Client: The target is formylmethanofuran dehydrogenase, subunit D (FwdD-2): MAKSFILITGRTTKQGRTIHLGKQAKDYIDEVSALEMNPADMEALQVKEGDRVRLRTDHGSSVVRCKKGTVPPGLLFIAYGQFVNALVGPDTQGTGMPNTKGIEVEVEKDDSG

The starting minibinder is: SEFGLSPAFVAETRRTVARLRREFRGDPYAADYVMYEAMKILAYKIPPRRWLGLYALIMRLLQ

Here is the predicted structure of the unmutated complex.
């Protein structure tokens, strides 16, 4: 079942530490594909730590893995990277950067794998 | 205000952002850390319909 959320993005301390290993390194990929969710939202979607969820916007979708976070229910966080880039449209505010605003997304459990 | 937030909450947001900027002073990613931490602190205090306005306000303060 899908639910509507606000997604925010930014760099994290761990992302800063792992980028020198290369953007293909497992630790870097794990950091930029981890979606922080409130535990109450995880329970409502019937997902556990490490489960896959699909995020959808009008511009595309991306499959990420959820982890418990301290964001309030209804808010999501994901580190800036290739997974959030799939969700943004070409009409960003002229900066070329996709994260000048928060993003409305639909979230559902991804049972495909 | 232009962000749909009360003047008192705008003032609280300015104080929170200022404090977090001092905590991350010198870090090349300080703006991202401030956005992440400020949203976690402040979004709990307002309804979800206000969160995009909050995000925009913090972005303005970080420019």
């Amino acid at each position: 079942m899908a639910k509507s959320f606000i997604l925010i993005t930014g760099r994290t301390t761990k992302q800063g530490r792992t980028i020198h290993l290369g953007k293909q390194a497992k630790d870097y990929i794990d950091e930029v594909s981890a979606l922080e969710m409130n535990p109450a939202d995880m329970e409502a979607l019937q997902v556990k730590e490490g489960d896959r969820v699909r995020l959808r916007t009008d511009h595309g979708s991306s499959v990420v893995r959820c982890k418990k976070g301290t964001v309030p229910p209804g808010l999501l966080f994901i580190a800036y990277g290739q997974f959030v880039n799939a969700l943004v449209g070409p009409d960003t505010q002229g900066t070329g950067m996709p994260n000048t605003k928060g993003i409305e997304v639909e979230v559902e459990k991804d049972d495909s794998g | 205000s232009e962000f749909g937030l009360s003047p008192a909450f705008v003032a609280e947001t300015r104080r929170t952002v200022a404090r977090l900027r001092r905590e991350f002073r010198g870090d090349p990613y300080a703006a991202d850390y401030v956005m992440y931490e400020a949203m976690k602190i402040l979004a709990y205090k307002i309804p979800p319909r206000r969160w995009l306005g909050l995000y925009a306000l913090i972005m303005r303060l970080l420019q």

Consultant: All structures and binding outcomes here are computed rather than measured.

Client: In binder helix 2, Met39 rests against the target's Ile8 and Leu75. Would M39F disrupt binding?

Consultant: Yes, predicted binding suffers, and no reliable pose emerges. A rigid ring may fit this hydrophobic patch less well than flexible methionine.

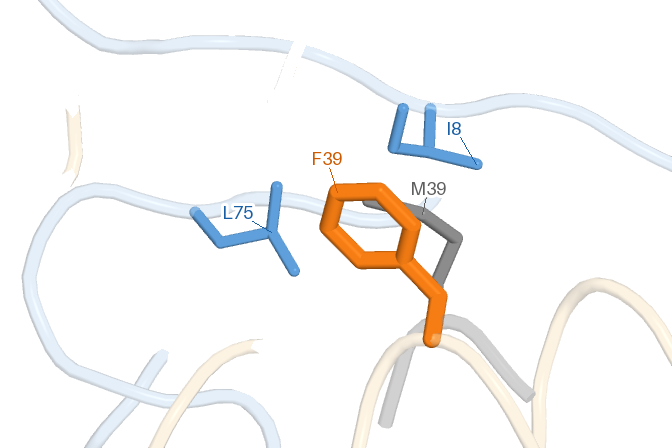
M39F beside target Ile8 and Leu75, with the old side chain gray, the new one orange and target residues blue. Here and below, any dashes link polar atoms that lie close in one sampled model; the text follows the consensus of the predictions, so the two can differ.

Client: Binder Tyr33 touches target Arg11, Thr12 and Thr13. True or false: Y33F changes binding very little.

Consultant: True, as modelled. Phenylalanine makes no lasting contact, suggesting that tyrosine contributes little here. The parent sequence stays.

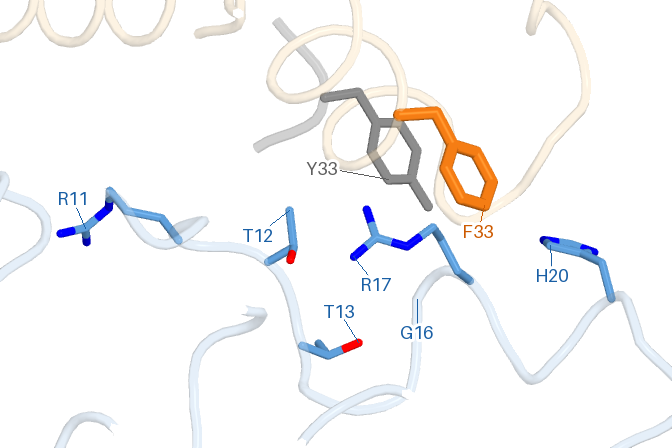
Y33F near target Arg11, Thr12 and Thr13.

Client: Trp51, in binder helix 3, covers target Ile6, Pro72, Gly74 and Leu75. Suppose W51S were present. Would this be a poorer binder?

Consultant: Yes, a poorer one is predicted, with its placement uncertain. Serine is probably too small to cover that nonpolar surface.

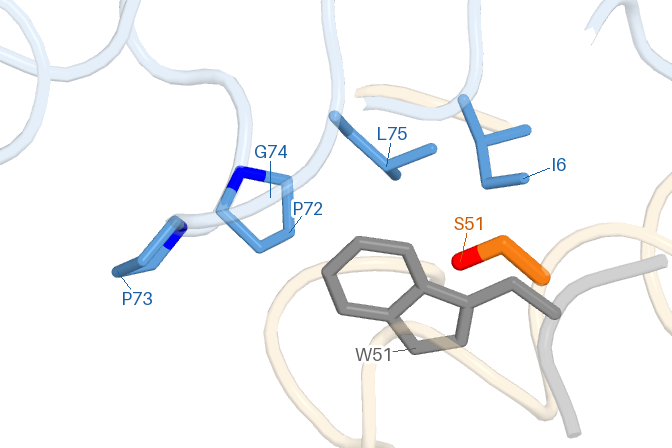
W51S near target Ile6, Pro72 and Leu75.

Client: Binder Tyr36, in helix 2, hydrogen-bonds to target Glu36 and leans on Phe77. Would Y36D count as affinity-maturing?

Consultant: No, it erodes predicted affinity. The pose is unresolved, but aspartate would plausibly repel Glu36 and fall short of Phe77.

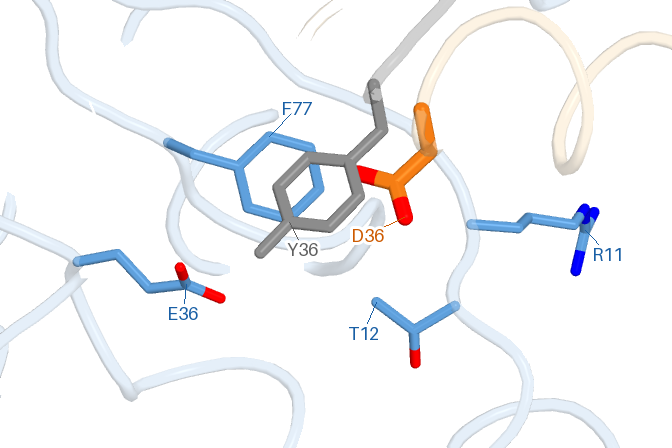
Y36D near target Glu36 and Phe77.

Client: Tyr44, in the same helix, hydrogen-bonds to the target backbone at Thr70 and Val71 and lies against Val71 and Pro72. Would Y44L disrupt binding?

Consultant: Yes, computed binding weakens, leaving no dependable pose. Leucine's side chain cannot make those hydrogen bonds, which may be why.

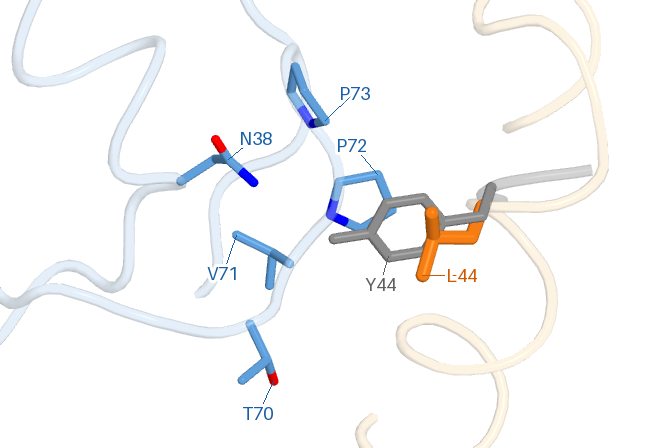
Y44L near target Thr70, Val71 and Pro72.

Client: Binder Lys40 hydrogen-bonds to target Thr70 and touches Val71. True or false: K40D makes little difference.

Consultant: False; predicted binding deteriorates. The new contacts are uncertain, but aspartate presumably lacks the reach, and it reverses the charge.

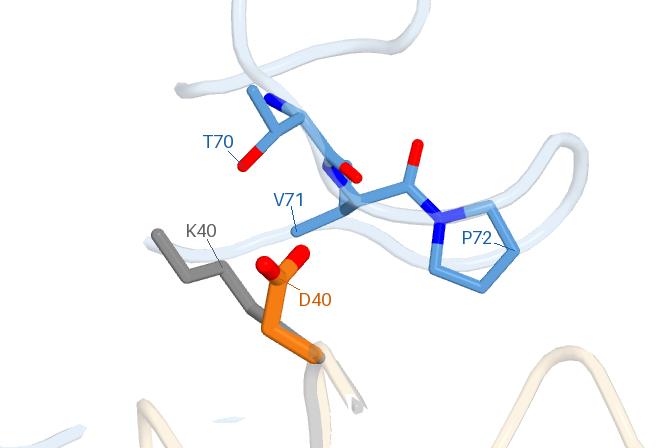
K40D laid onto the parent's pose, near target Thr70, Val71 and Pro72.

Client: Leu52, in binder helix 3, meets target Ile6 and Gly102. Would a design with L52S bind more poorly?

Consultant: Yes, it is expected to, and it cannot be placed confidently. Serine likely gives up hydrophobic contact with Ile6.

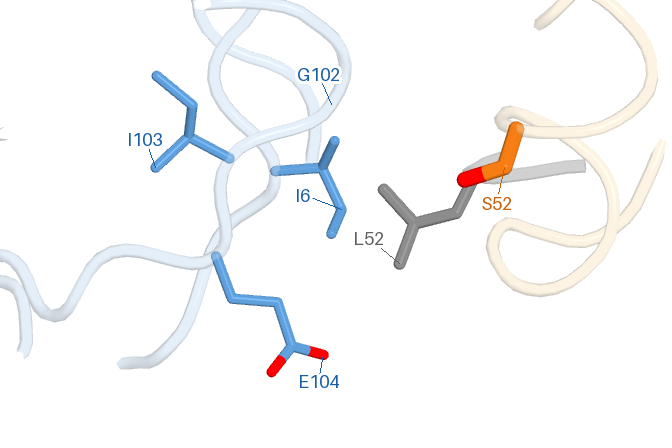
L52S near target Ile6 and Gly102.

Client: Ala43, in binder helix 2, sits against target Pro72. Would A43I mature affinity?

Consultant: No, modelled affinity falls. There is no trustworthy pose, though a bulky, branched side chain may crowd the proline's loop.

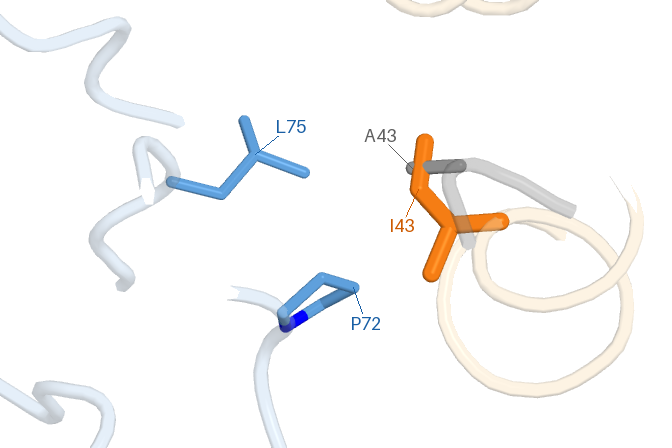
A43I near target Pro72 and Leu75.

Client: Back to binder Tyr36, which contacts target Glu36 and Phe77. Would Y36R disrupt binding?

Consultant: No, it enhances predicted binding and joins the parent sequence. Arginine keeps the Phe77 contact. Binder Tyr29 gains target Thr12 and Thr13, and binder Asp32 bonds to the Arg11 backbone, although binder Tyr44 loses its backbone bonds. Positive charge near Glu36 may help, consistent with aspartate faring worse, but this design shows no salt bridge there.

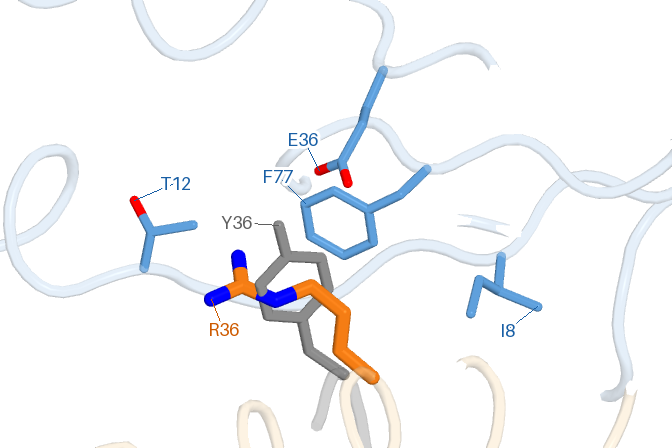
Y36R near target Glu36 and Phe77.

Client: Met59, in binder helix 3, touches target Pro98 and Asn99. True or false: against the new parent sequence, M59L changes little.

Consultant: True, by prediction. Leucine has no consistent partner, so those contacts seem dispensable. Met59 stays.

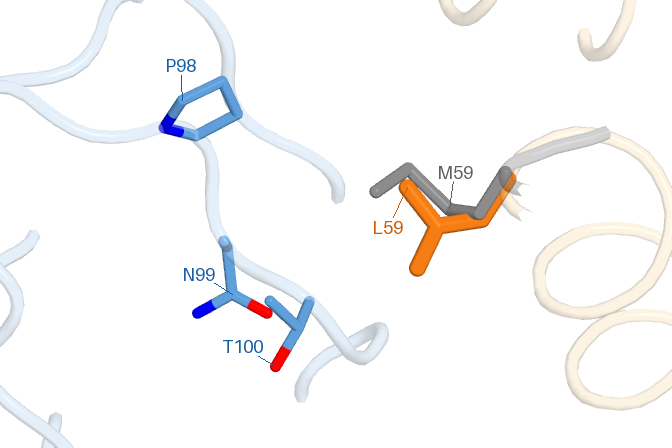
M59L near target Pro98 and Asn99.

Client: Asp27, in a binder loop, only grazes target Thr13. Suppose D27P were present. Would binding be poorer?

Consultant: Yes, in the prediction. Proline makes no stable contact. Binder Tyr55 gains a backbone bond to target Thr9, but Asp32 loses its salt bridge to target Arg11, and Tyr29 and Tyr33 also shed contacts. Proline may reshape the loop and shift these neighbors.

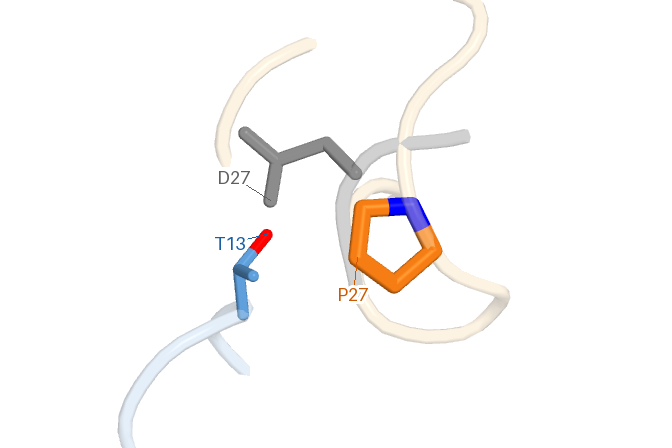
D27P near target Thr13, with the old binder laid onto the new pose.

Client: Asp32, in binder helix 2, touches target Gly10 and holds Arg11 by a salt bridge and a backbone hydrogen bond. Would D32S be affinity-maturing?

Consultant: No, computed affinity drops. Serine keeps the Gly10 contact and backbone bond, pointing to the lost charge pair as the likely cost.

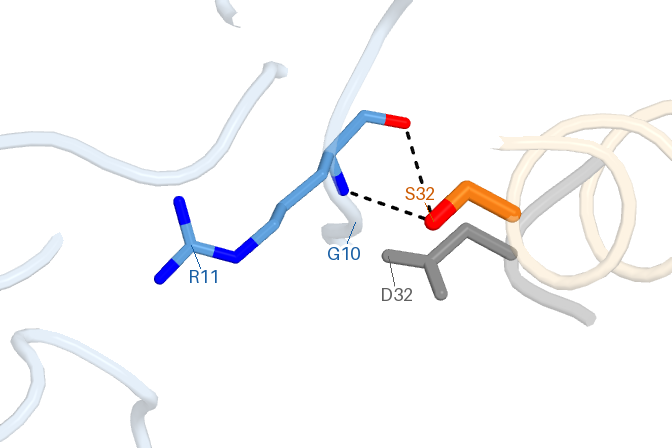
D32S near target Gly10 and Arg11.

Client: Binder Trp51 still covers target Ile6, Pro72, Gly74 and Leu75. Would W51Y disrupt binding?

Consultant: No, predicted binding improves greatly, and the edit is carried forward. Tyrosine retains Ile6, Gly74 and Leu75 and hydrogen-bonds to the target's Pro73 backbone. Binder Tyr44 regains its Thr70 backbone bond, and binder Leu52 reaches target Glu104. The ring probably supplies the coverage serine lacks while positioning a useful hydroxyl.

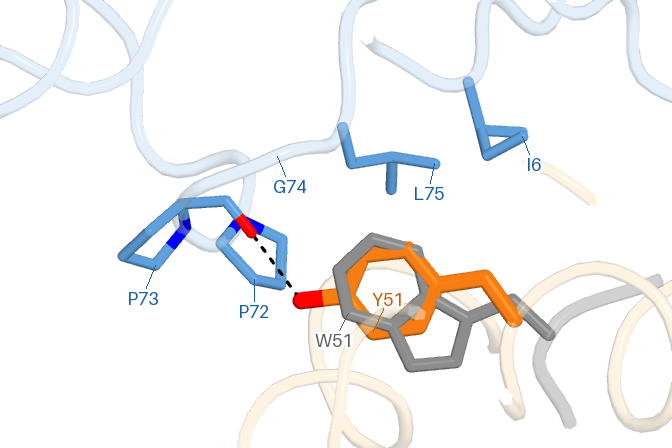
W51Y near target Ile6, Pro73, Gly74 and Leu75.

Client: In this parent sequence, Ala43 rests on target Pro72. True or false: A43G changes binding very little.

Consultant: False; modelled binding improves, so the edit is kept. Glycine only brushes Pro72, while binder Tyr51 now contacts it. Removing the methyl may let the target loop settle closer, which fits the setback with isoleucine.

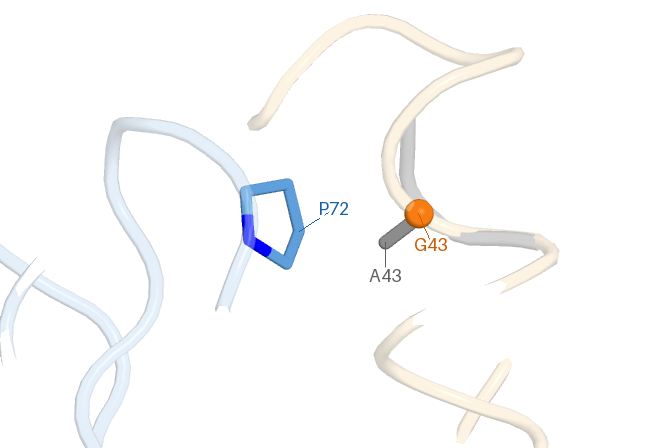
A43G near target Pro72.

Client: Binder Asp32 still touches target Gly10 and pairs with Arg11. Suppose D32N were present. Would this be a poorer binder?

Consultant: Yes, a far poorer one is predicted. Asparagine, like serine, keeps Gly10 and the backbone bond but loses the salt bridge. Since it is about aspartate's size, charge appears to be what matters.

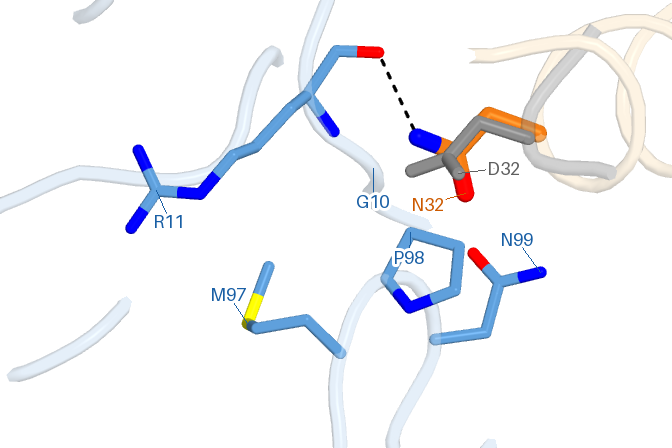
D32N near target Gly10 and Arg11.

Client: Tyr55, in binder helix 3, lies against target Ile8, Thr100 and Lys101. Would Y55H mature affinity?

Consultant: No, predicted affinity stays flat. Histidine touches target Asn99 and Lys101, perhaps an even trade. Tyr55 remains.

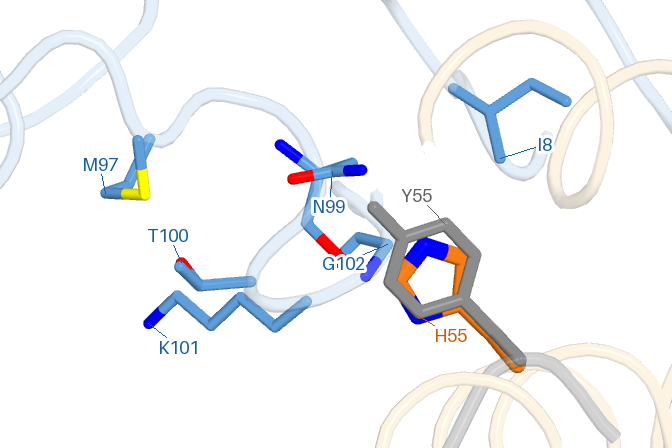
Y55H near target Ile8, Asn99, Thr100 and Lys101.

Client: Binder Tyr33 now touches target Thr12 and hydrogen-bonds to Thr13's backbone and side chain. Would Y33K disrupt binding?

Consultant: No, computed binding looks undisturbed. Lysine keeps only the side-chain bond to Thr13, again suggesting a tolerant position. The parent sequence is unchanged.

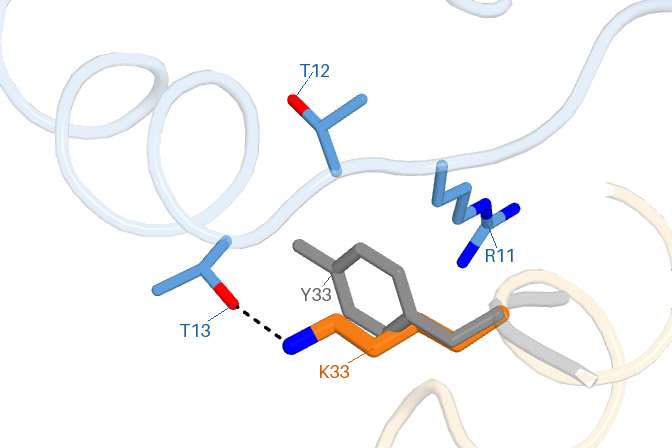
Y33K near target Arg11, Thr12 and Thr13.

Client: Which design is best overall?

Consultant: The one carrying Y36R, W51Y and A43G, predicted to bind far better than the start: SEFGLSPAFVAETRRTVARLRREFRGDPYAADYVMREAMKILGYKIPPRRYLGLYALIMRLLQ

Its interface is modelled with confidence, and here both binder Arg36 and Lys40 form salt bridges with target Glu36.

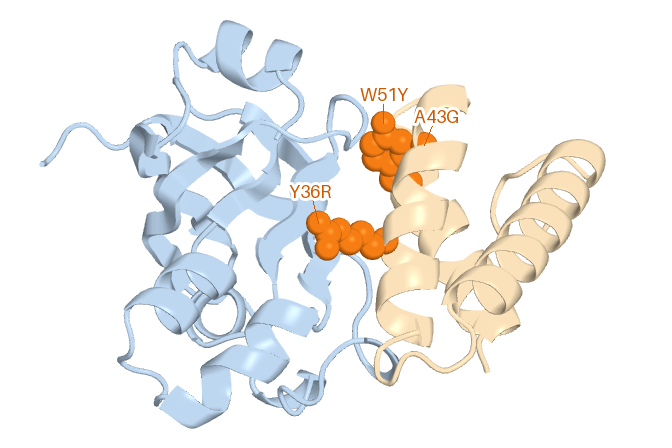
The final complex, with the target pale blue, the binder pale orange and the Y36R, A43G and W51Y positions as orange spheres.

Client: So what does this target want from a binder?

Consultant: The predictions favor complementary charges on binder helix 2: aspartate at 32 facing target Arg11, and long, positive side chains at 36 and 40 near target Glu36. They favor hydrophobic Met39 and Leu52 over the target's Ile6, Ile8 and Leu75, and tyrosines at 44 and 51 to bond with the backbone of its Thr70 to Pro73 loop. Binder position 43 does best as glycine, leaving room for that loop.

Binder positions 33, 55 and 59 tolerate the edits tried. The predictions argue against a neutral residue at 32, aspartate at 36 or 40, bulk at 43, phenylalanine at 39, leucine at 44, serine at 51 or 52, and proline at 27.